# Reading a minibinder's interface with RsbW

The surface that this binder covers on the serine-protein kinase RsbW is built mostly from helices. It includes an acidic patch, a stretch of leucines and isoleucines, and a scattering of lysines and arginines. The binder, an 88-residue miniprotein, lays its first and fourth helices across it.

Target sequence: MKISFQVDSDLKSLDTVLNYFEQLEPAGIPKKDWLQCQLALAEGFTNAVRHAHRHLPPEIPIEIEIEITRSQMEIRIWDRGSVFDLEDFIEKNAHRDHIFSGHGQGLPILQKIADQLSYTHTEDQRNCLLIIKQFSRHESDRAPRFS

Starting binder sequence: SREDRRRFLREIIRILRELDRAEEAARARGLPPSDVVVPASSLLPEFDSLVDRYGDHDDEEVRLLADFAKDEMERRVAEAERAERARR

Here is the predicted structure of the unmutated complex.
């Protein structure tokens, strides 16, 4: 299942983004994984609005793609922030314990949720934040007991 | 419950935004990145209040999100404490 949509770059659009996410219905998705993906989406969207588009008008949209398979959720959040802001963001986080592409202070939650996380500039003058979460049901993984 | 879950998500994002602003202000003063993470621990009382309100919630989905948020903040504090020890 895959959906694509765009919203204005405005924090008021968060409810609309969450409405789209909830239309996917968590059939067969572990509740814990689904809730963590919802939080990841909300955080990624907020980062796009507050950081990537901080100097852009709100009508320049944030574009979102969500794909669900039996074993994972894949979230792409596209923004039009400058490549300089992206590179500066990555460099400022280079000396932190991160596994994938860098991010802002609000993105440590994404590092905790995502099995794969990247934030890259693409040739169409967009940046793509990619969040992949594997569903724990298939691997018999257990949630942290002290989390 | 859906409404409570969204309210909690917004509160977490608001706190993370305040952390971002604290970090930006510290950078403007020329502080090293390790000194920026220490101010995150000054937001623990506000974060603990939020987790207490939602950690005992009747809705399991809200409790699961609260547990996850608590674990993330504890991770940030531990990282800040390691960074302080490394500087000494």
């Amino acid at each position: 299942m895959k959906i694509s949509f765009q919203v204005d770059s405005d924090l008021k659009s968060l409810d609309t983004v969450l409405n789209y996410f909830e239309q996917l219905e968590p059939a067969g998705i572990p509740k814990k994984d689904w809730l963590q993906c919802q939080l990841a989406l909300a955080e990624g969207f907020t980062n796009a609005v507050r950081h990537a588009h901080r100097h852009l008008p709100p009508e320049i949209p944030i574009e979102i793609e969500i794909e669900i398979t039996r074993s994972q959720m894949e979230i792409r959040i596209w923004d039009r922030g400058s490549v300089f802001d992206l590179e500066d963001f990555i460099e400022k986080n280079a000396h932190r314990d991160h596994i994938f592409s860098g991010h802002g202070q609000g993105l440590p939650i994404l590092q905790k949720i995502a099995d794969q996380l990247s934030y890259t500039h693409t040739e169409d003058q967009r940046n793509c934040l990619l969040i992949i979460k594997q569903f724990s049901r298939h691997e018999s993984d257990r949630a942290p007991r002290f989390s | 419950s859906r409404e409570d879950r969204r309210r909690f998500l917004r509160e977490i994002i608001r706190i993370l935004r305040e952390l971002d602003r604290a970090e930006e202000a510290a950078r403007a003063r020329g502080l090293p990145p390790s000194d920026v993470v220490v101010p995150a621990s000054s937001l623990l009382p506000e974060f603990d209040s939020l987790v207490d309100r939602y950690g005992d919630h009747d809705d399991e989905e809200v409790r699961l999100l609260a547990d996850f948020a608590k674990d993330e903040m504890e991770r940030r504090v531990a990282e800040a404490e390691r960074a302080e020890r490394a500087r000494r």

Nothing here is measured in an assay; every structure and every effect on binding is a model's prediction.

At the start, binder helix 1 runs from target D15 and E22, past target A42 and T46, to target R50. Helix 4 lies along target K31 and L35 and continues to target P108 and I109. Each step makes one or more mutations in the baseline, meaning the best design so far. Residues belong to the binder unless marked as the target's.

## The contact faces of helices 1 and 4

Problem 1. If R6→K/E23→Q/R75→V is made, would you expect a stronger or weaker binder?

Solution. Weaker, by prediction. In the baseline, R6 on helix 1 forms salt bridges with target D15 and E22, hydrogen-bonds to target N19 and rests on target L18. E23 has no lasting contact, and R75 only grazes target P108. The variant cannot be placed reliably on the target, so blaming the loss of arginine's broad hydrogen-bonding group is only an inference.

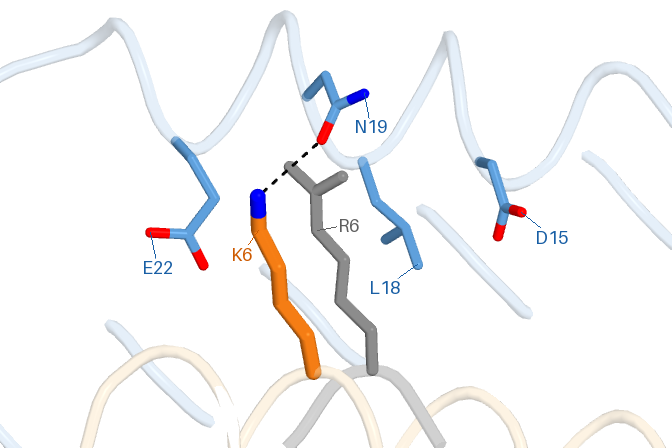
R6→K beside target D15, L18, N19 and E22, with the old side chain gray, the new one orange and target residues blue. Dashes in these pictures mark polar contacts in a single prediction; the discussion ignores those that don't recur across predictions.

Problem 2. Does E72→H/R82→A leave binding unchanged?

Solution. No, predicted binding rises sharply, and both helix 4 mutations enter the baseline. H72 keeps the glutamate's packing against target P108 and I109 and adds target K112, while position 82 makes no steady contact in either form. Elsewhere, R17 gains a salt bridge to target E43. A ring may suit this largely nonpolar spot better than a carboxylate, although the step does not separate the two mutations.

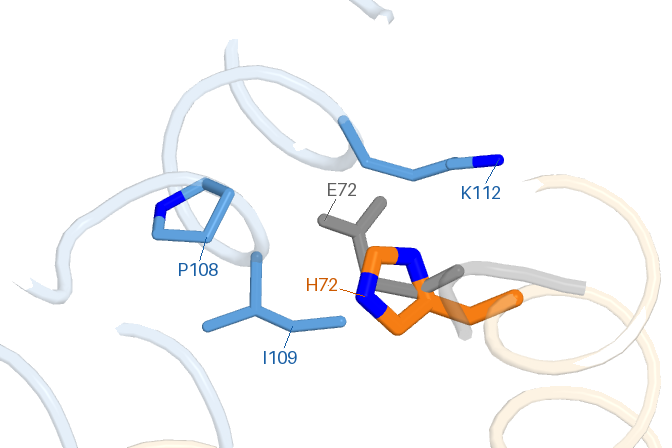
E72→H with target P108, I109 and K112.

Problem 3. Would you rate R2→N/I13→V as positive, negative or null for affinity?

Solution. Most likely null in the model, so the baseline stays. At the start of helix 1, N2 touches target E22 but lacks the arginine's salt bridge to it and hydrogen bond to target N19. Further along, the smaller V13 keeps target A42 and T46 while releasing target L39 and E43. Both mutations may be harmless, or their effects may cancel.

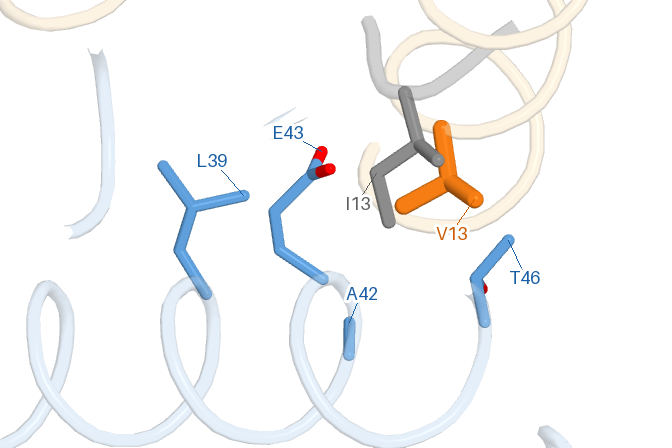
I13→V with target L39, A42, E43 and T46.

Problem 4. Following R2→L/R6→Q/E24→D, how does the binder compare with the baseline?

Solution. It is predicted to bind worse. L2 merely leans on target E22. Q6 retains target L18 and N19 but, being neutral, cannot form salt bridges with target D15 and E22. The shorter D24 loses target K92. Each mutation removes charge pairing, which plausibly explains the decline.

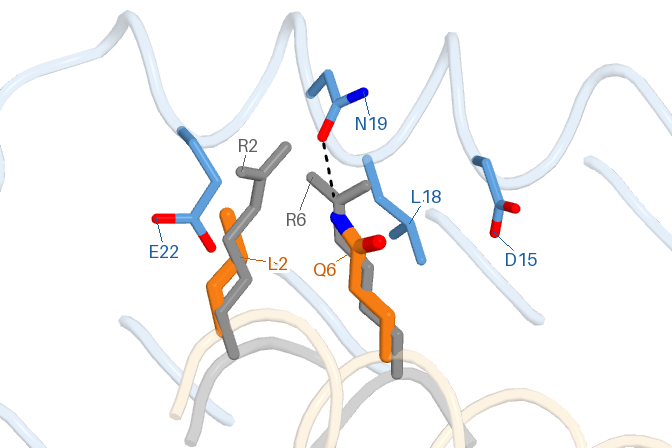
R6→Q and R2→L near target D15, L18, N19 and E22.

Problem 5. Does the R2→N/L16→R variant still hold the target as well as before?

Solution. No, its modelled hold is far weaker. L16, midway along helix 1, lies against target I109; arginine there pairs with target E43 instead. The binder shifts, R17 loses its own bridge to that glutamate, and N2 hardly reaches target E22. Since R2→N also appears in the neutral step 3, suspicion falls mainly on L16→R.

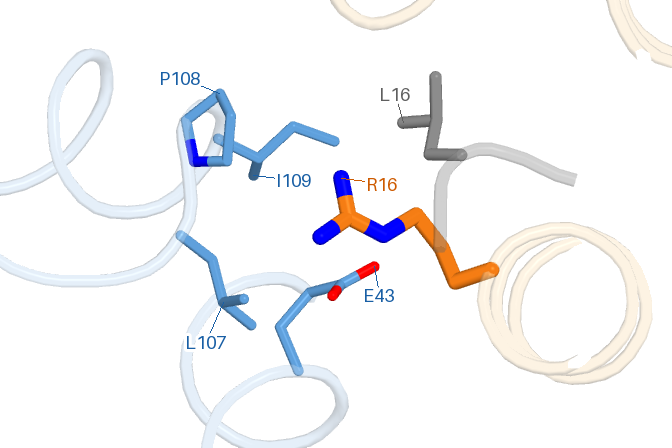
L16→R with target E43, L107, P108 and I109.

Problem 6. With R2→K/R6→S/E79→N made, would you call the result stronger or weaker?

Solution. Much weaker, as computed. K2 preserves the salt bridge to target E22, and position 79 has no stable partner before or after. S6, however, loses all the arginine's contacts with target D15, L18, N19 and E22. The likeliest reading is that serine is too short to engage the acidic patch.

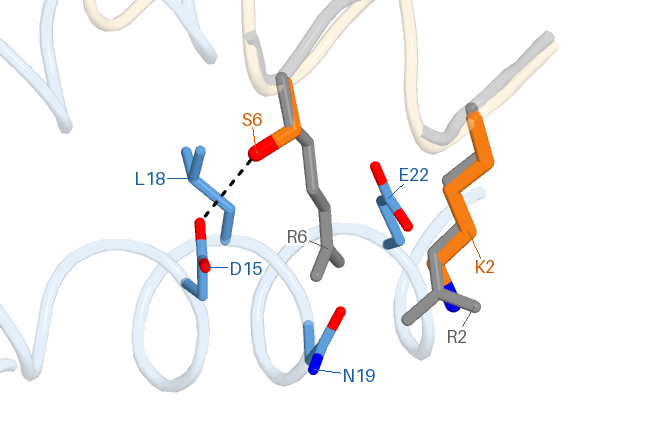
R6→S and R2→K near target D15, L18, N19 and E22.

Problem 7. Is binding unchanged by R10→P/F68→Y?

Solution. No, predicted binding falls steeply. R10 touches target L14 and pairs with target D15, while F68 on helix 4 nestles among target Q36, L39, I109, K112 and I113. The variant has no trustworthy bound arrangement to inspect. Proline may disrupt helix 1, and tyrosine's hydroxyl may fit poorly among nonpolar neighbours.

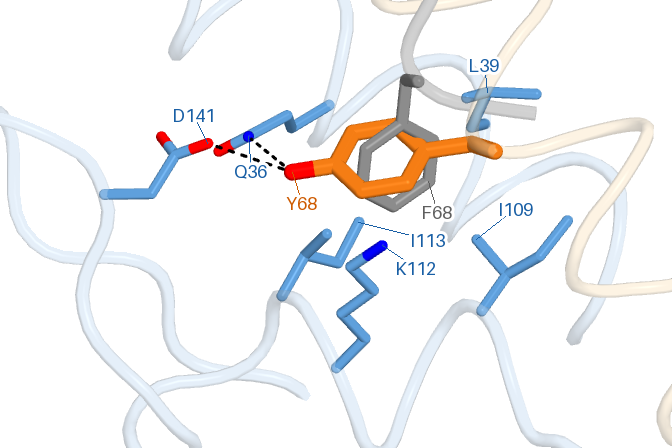
F68→Y among target Q36, L39, I109, K112 and I113.

## The rim and the polar stretch around target R50

Problem 8. Is E23→H/E24→Y/R27→L positive, negative or null for affinity?

Solution. Most likely negative, the model says. Of these positions late in helix 1, only E24 has a steady partner, through a salt bridge to target K92. Y24 just brushes target K92, N93 and L107, and R17 loses its bridge to target E43. The aromatic ring seems to offer too little packing to repay the lost pairings.

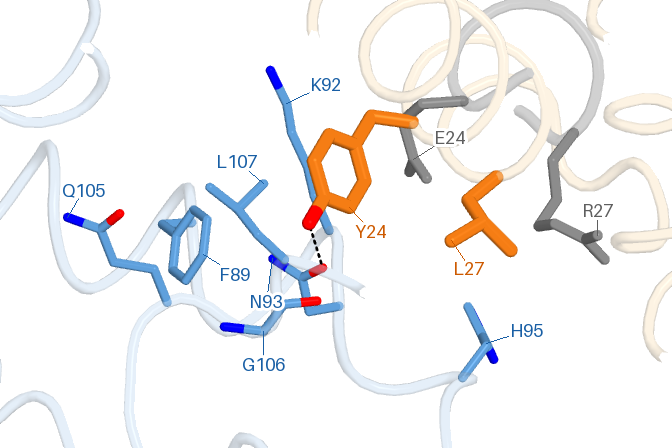
E24→Y and R27→L near target K92, N93, H95 and L107.

Problem 9. After R2→K/L64→W/R76→Y, how does binding compare with the baseline's?

Solution. It is predicted to be far worse. On helix 4, L64 sits against target K32 and L35; tryptophan trades target L35 for target Q36. Y76 reaches target I99, F100 and Q105, where arginine only skims target P108. But the binder moves, K2 disengages, and R6 loses its bridge to target D15. The bulky rings may gain their contacts at helix 1's expense.

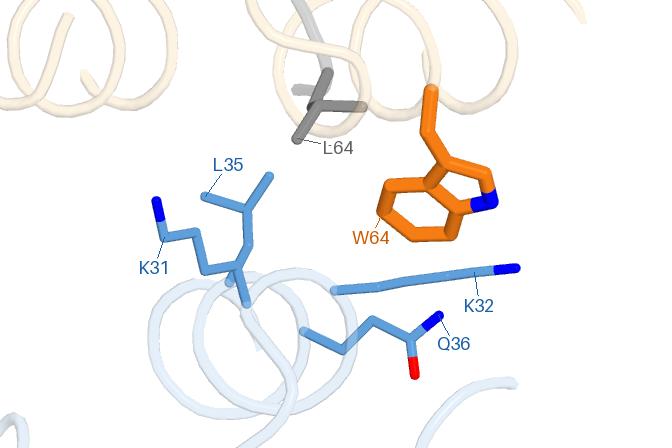
L64→W with target K31, K32, L35 and Q36.

Problem 10. Does the L9→I/R17→Q/R21→D variant hold on as well as before?

Solution. Yes, and better in the prediction, so all three mutations are carried forward. I9 covers target Q38 and L39 just as leucine does. Q17 replaces the arginine's salt bridge to target E43 with hydrogen bonds to target E43, N47 and R50. D21 pairs with target R50, where R21 has no steady contact. Removing positive charge near a target arginine probably helps, though no single mutation can claim the gain.

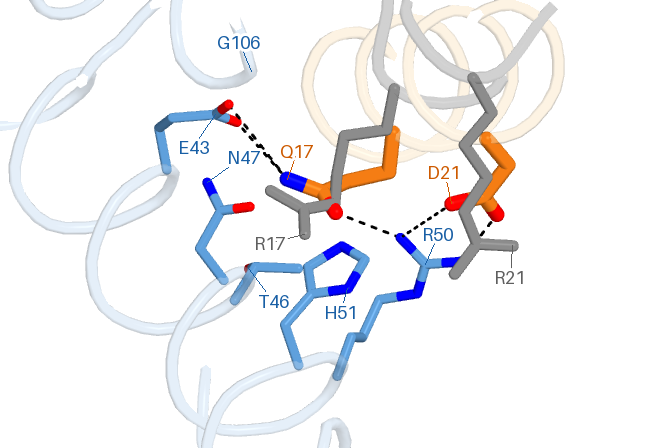
R17→Q and R21→D with target E43, T46, N47, R50 and H51.

## The middle of the interface

Problem 11. If L16→Q/E60→D/F68→M is made, is the binder stronger or weaker?

Solution. Weaker, according to the model. Q16 still touches target I109, and D60 still pairs with target K31. M68 settles on target L35 and Q36, abandoning the phenylalanine's contacts with target L39, I109, K112 and I113. A slender, flexible chain apparently cannot span this pocket as the ring does, though the other mutations may contribute.

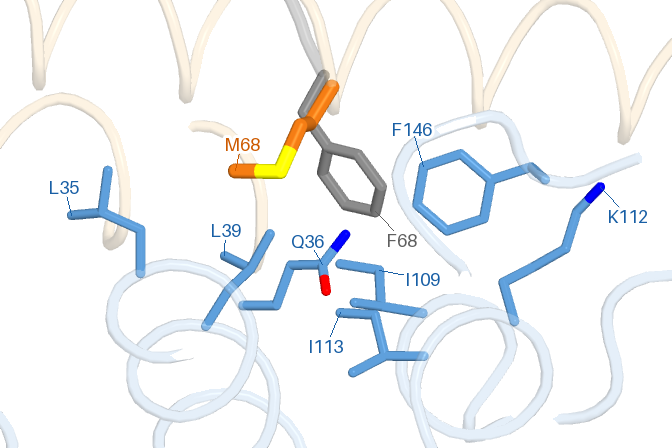
F68→M among target L35, Q36, L39, I109, K112 and I113.

Problem 12. Does I13→F leave binding where it is?

Solution. No, computed binding goes down, and here one mutation is responsible. F13 keeps target A42 and E43 and reaches target I109, but gives up target L39 and T46. The binder shifts, L16 comes off target I109, and R6 loses target N19. This suggests that the ring is too large to let helix 1 sit in place.

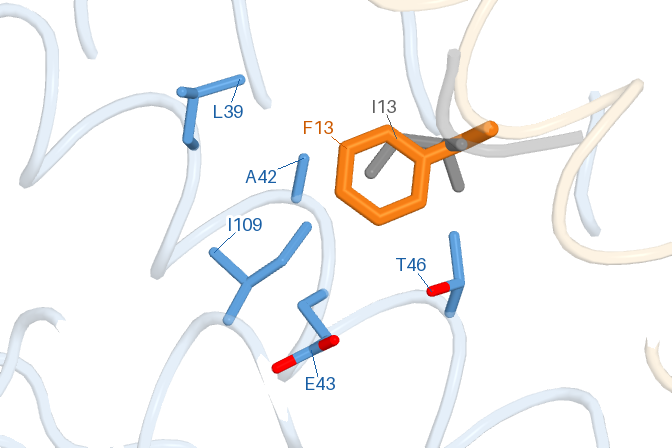
I13→F with target L39, A42, E43, T46 and I109.

Problem 13. How would you rate E24→S/L65→V/D71→P for affinity: positive, negative or null?

Solution. Negative is the likely prediction. Position 24 has no steady partner in this baseline or the variant, and V65 retains the leucine's contact with target L35. P71 loses the aspartate's salt bridge to target K112. Proline also lacks the backbone hydrogen that a helix uses for bonding, so it is the leading suspect, though untested alone.

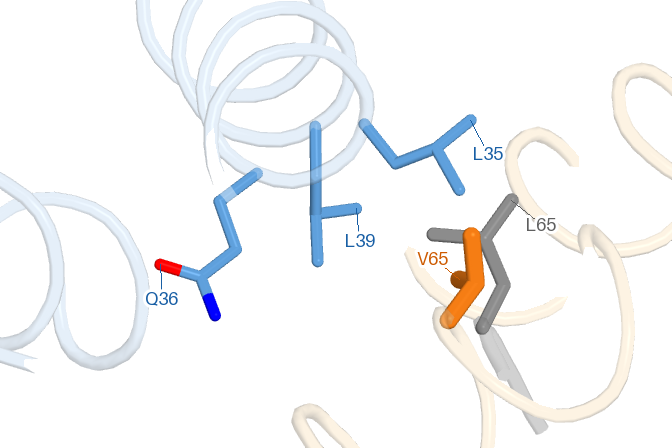
L65→V with target L35, Q36 and L39.

Problem 14. Following R6→N/Q17→L, where does the binder stand against the baseline?

Solution. It is modelled to bind far worse, and in a shifted position. N6 stays on target L18 but loses target N19, and a hydrogen bond replaces the salt bridge to target E22. L17 still lies against target T46 and R50 but cannot make glutamine's hydrogen bonds. Weakening polar anchors at separate points on helix 1 may be what lets it move.

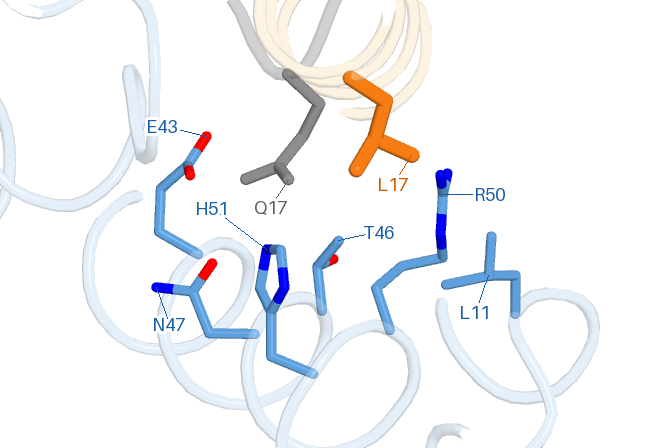
Q17→L with target E43, T46, N47, R50 and H51.

## Charged borders and the packing between them

Problem 15. Does the D52→R/L64→I variant grip the target as well as before?

Solution. Yes, about as well by prediction, and the baseline is retained. Position 52, on helix 3, has no lasting target contact with either charge. I64 meets target K31, K32 and L35, as leucine now does, so a similarly sized aliphatic chain appears acceptable.

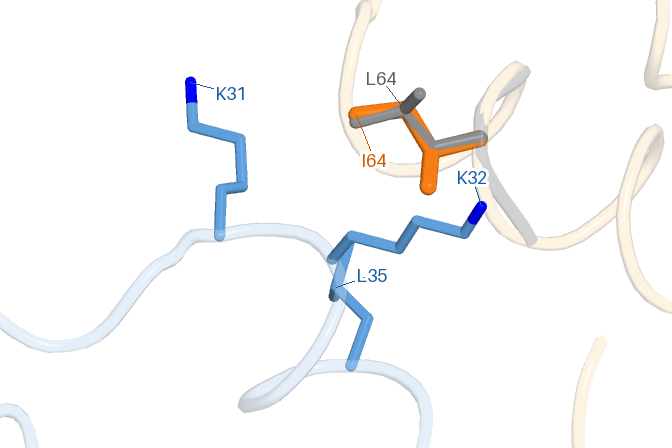
L64→I with target K31, K32 and L35.

Problem 16. Would D20→Q give a stronger or weaker binder?

Solution. Neither; predicted binding is comparable, and the mutation is not kept. D20 on helix 1 sits near the like charge of target E43. Glutamine removes that repulsion, hydrogen-bonds to target H51 and touches target G106, but Q17 loses its bond to target E43. The gains and the loss may balance.

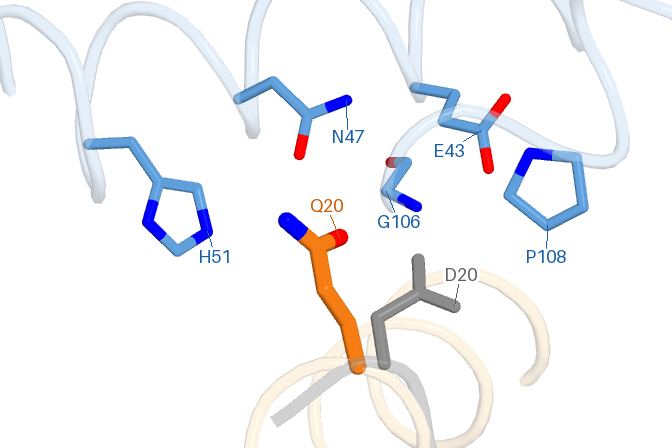
D20→Q near target E43, N47, H51 and G106.

Problem 17. Does binding stay the same with E61→D?

Solution. Yes, it is essentially unchanged in the model, so E61 remains. Both acids rest against target K31 and L35 near the start of helix 4. Aspartate adds a salt bridge to that lysine, and the contacts do not explain why this brings no benefit.

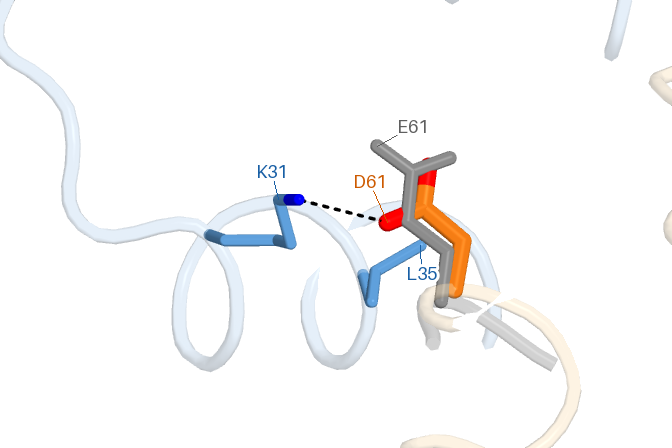
E61→D with target K31 and L35.

Problem 18. Should E24→H/P33→E/F68→Q be rated positive, negative or null for affinity?

Solution. Strongly negative, as predicted. Position 24 stays out of contact, and E33 on helix 2 gains a salt bridge to target R96. Q68 scarcely reaches target Q36 and leaves the rest of the ring's pocket, while the binder shifts and H72 loses target K112. Lost nonpolar packing probably outweighs the new charge pair.

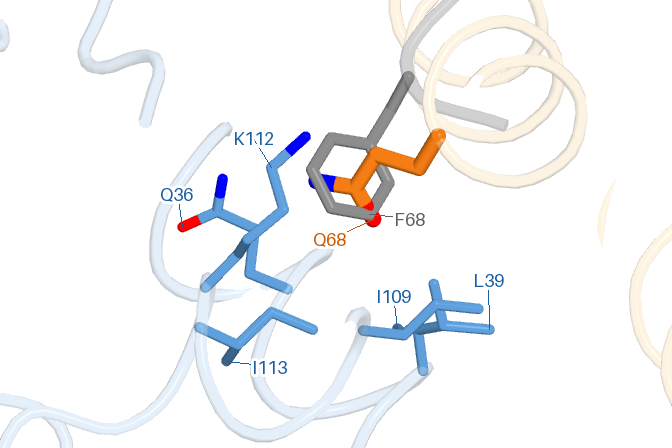
F68→Q among target Q36, L39, I109, K112 and I113.

Problem 19. With I13→V alone, does the binder hold on as well as before?

Solution. Yes, and it is predicted to hold better, so the mutation is kept. V13 retains target A42, E43 and T46 and releases target L39, which neighbouring I12 picks up. The smaller side chain may let helix 1 settle more comfortably. The same mutation brings no gain in step 3, but there it comes with R2→N and in a different baseline.

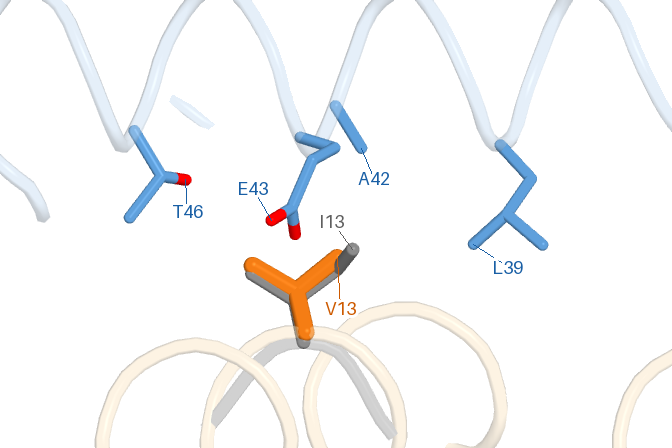
I13→V beside target L39, A42, E43 and T46.

## The whole interface

The best design carries L9→I/I13→V/R17→Q/R21→D/E72→H/R82→A. It is predicted to bind far better than the start, and its interface is modelled with confidence.

Final binder sequence: SREDRRRFIREIVRILQELDDAEEAARARGLPPSDVVVPASSLLPEFDSLVDRYGDHDDEEVRLLADFAKDHMERRVAEAEAAERARR

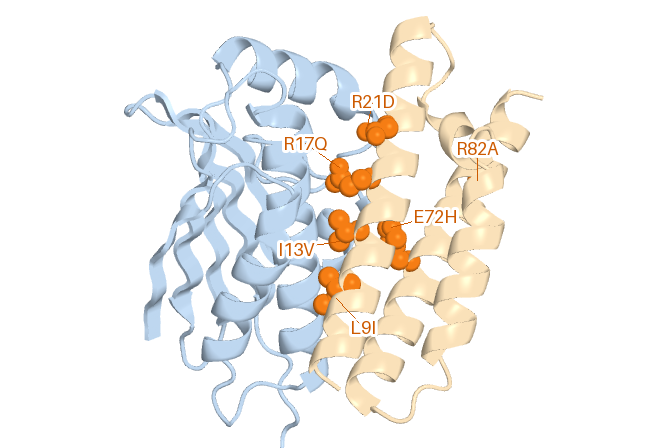
The final complex, with the target pale blue, the binder pale orange and side chains that differ from the start as orange spheres.

What does RsbW want from a binder? Along helix 1, the predictions favor arginines facing the acidic patch at target D15 and E22, especially R6: every variant replacing it fares worse, although each carries other mutations too. They favor aliphatic side chains at positions 9, 12, 13 and 16, with valine ahead of isoleucine, and isoleucine ahead of phenylalanine, at 13. Near target R50, they favor a neutral hydrogen-bonding Q17 together with an acidic D21.

Along helix 4, the favored design places F68 between target L39, I109 and I113, and H72 against target P108 and I109. Leucine or isoleucine serves at 64, and acids at 60 and 71 pair with target K31 and K112. Variants with tyrosine, methionine or glutamine at 68 all lose ground, again alongside other mutations. More broadly, the predictions argue against proline within the contact helices, bulky rings at 13 or 64, and new salt bridges bought at the cost of nonpolar packing.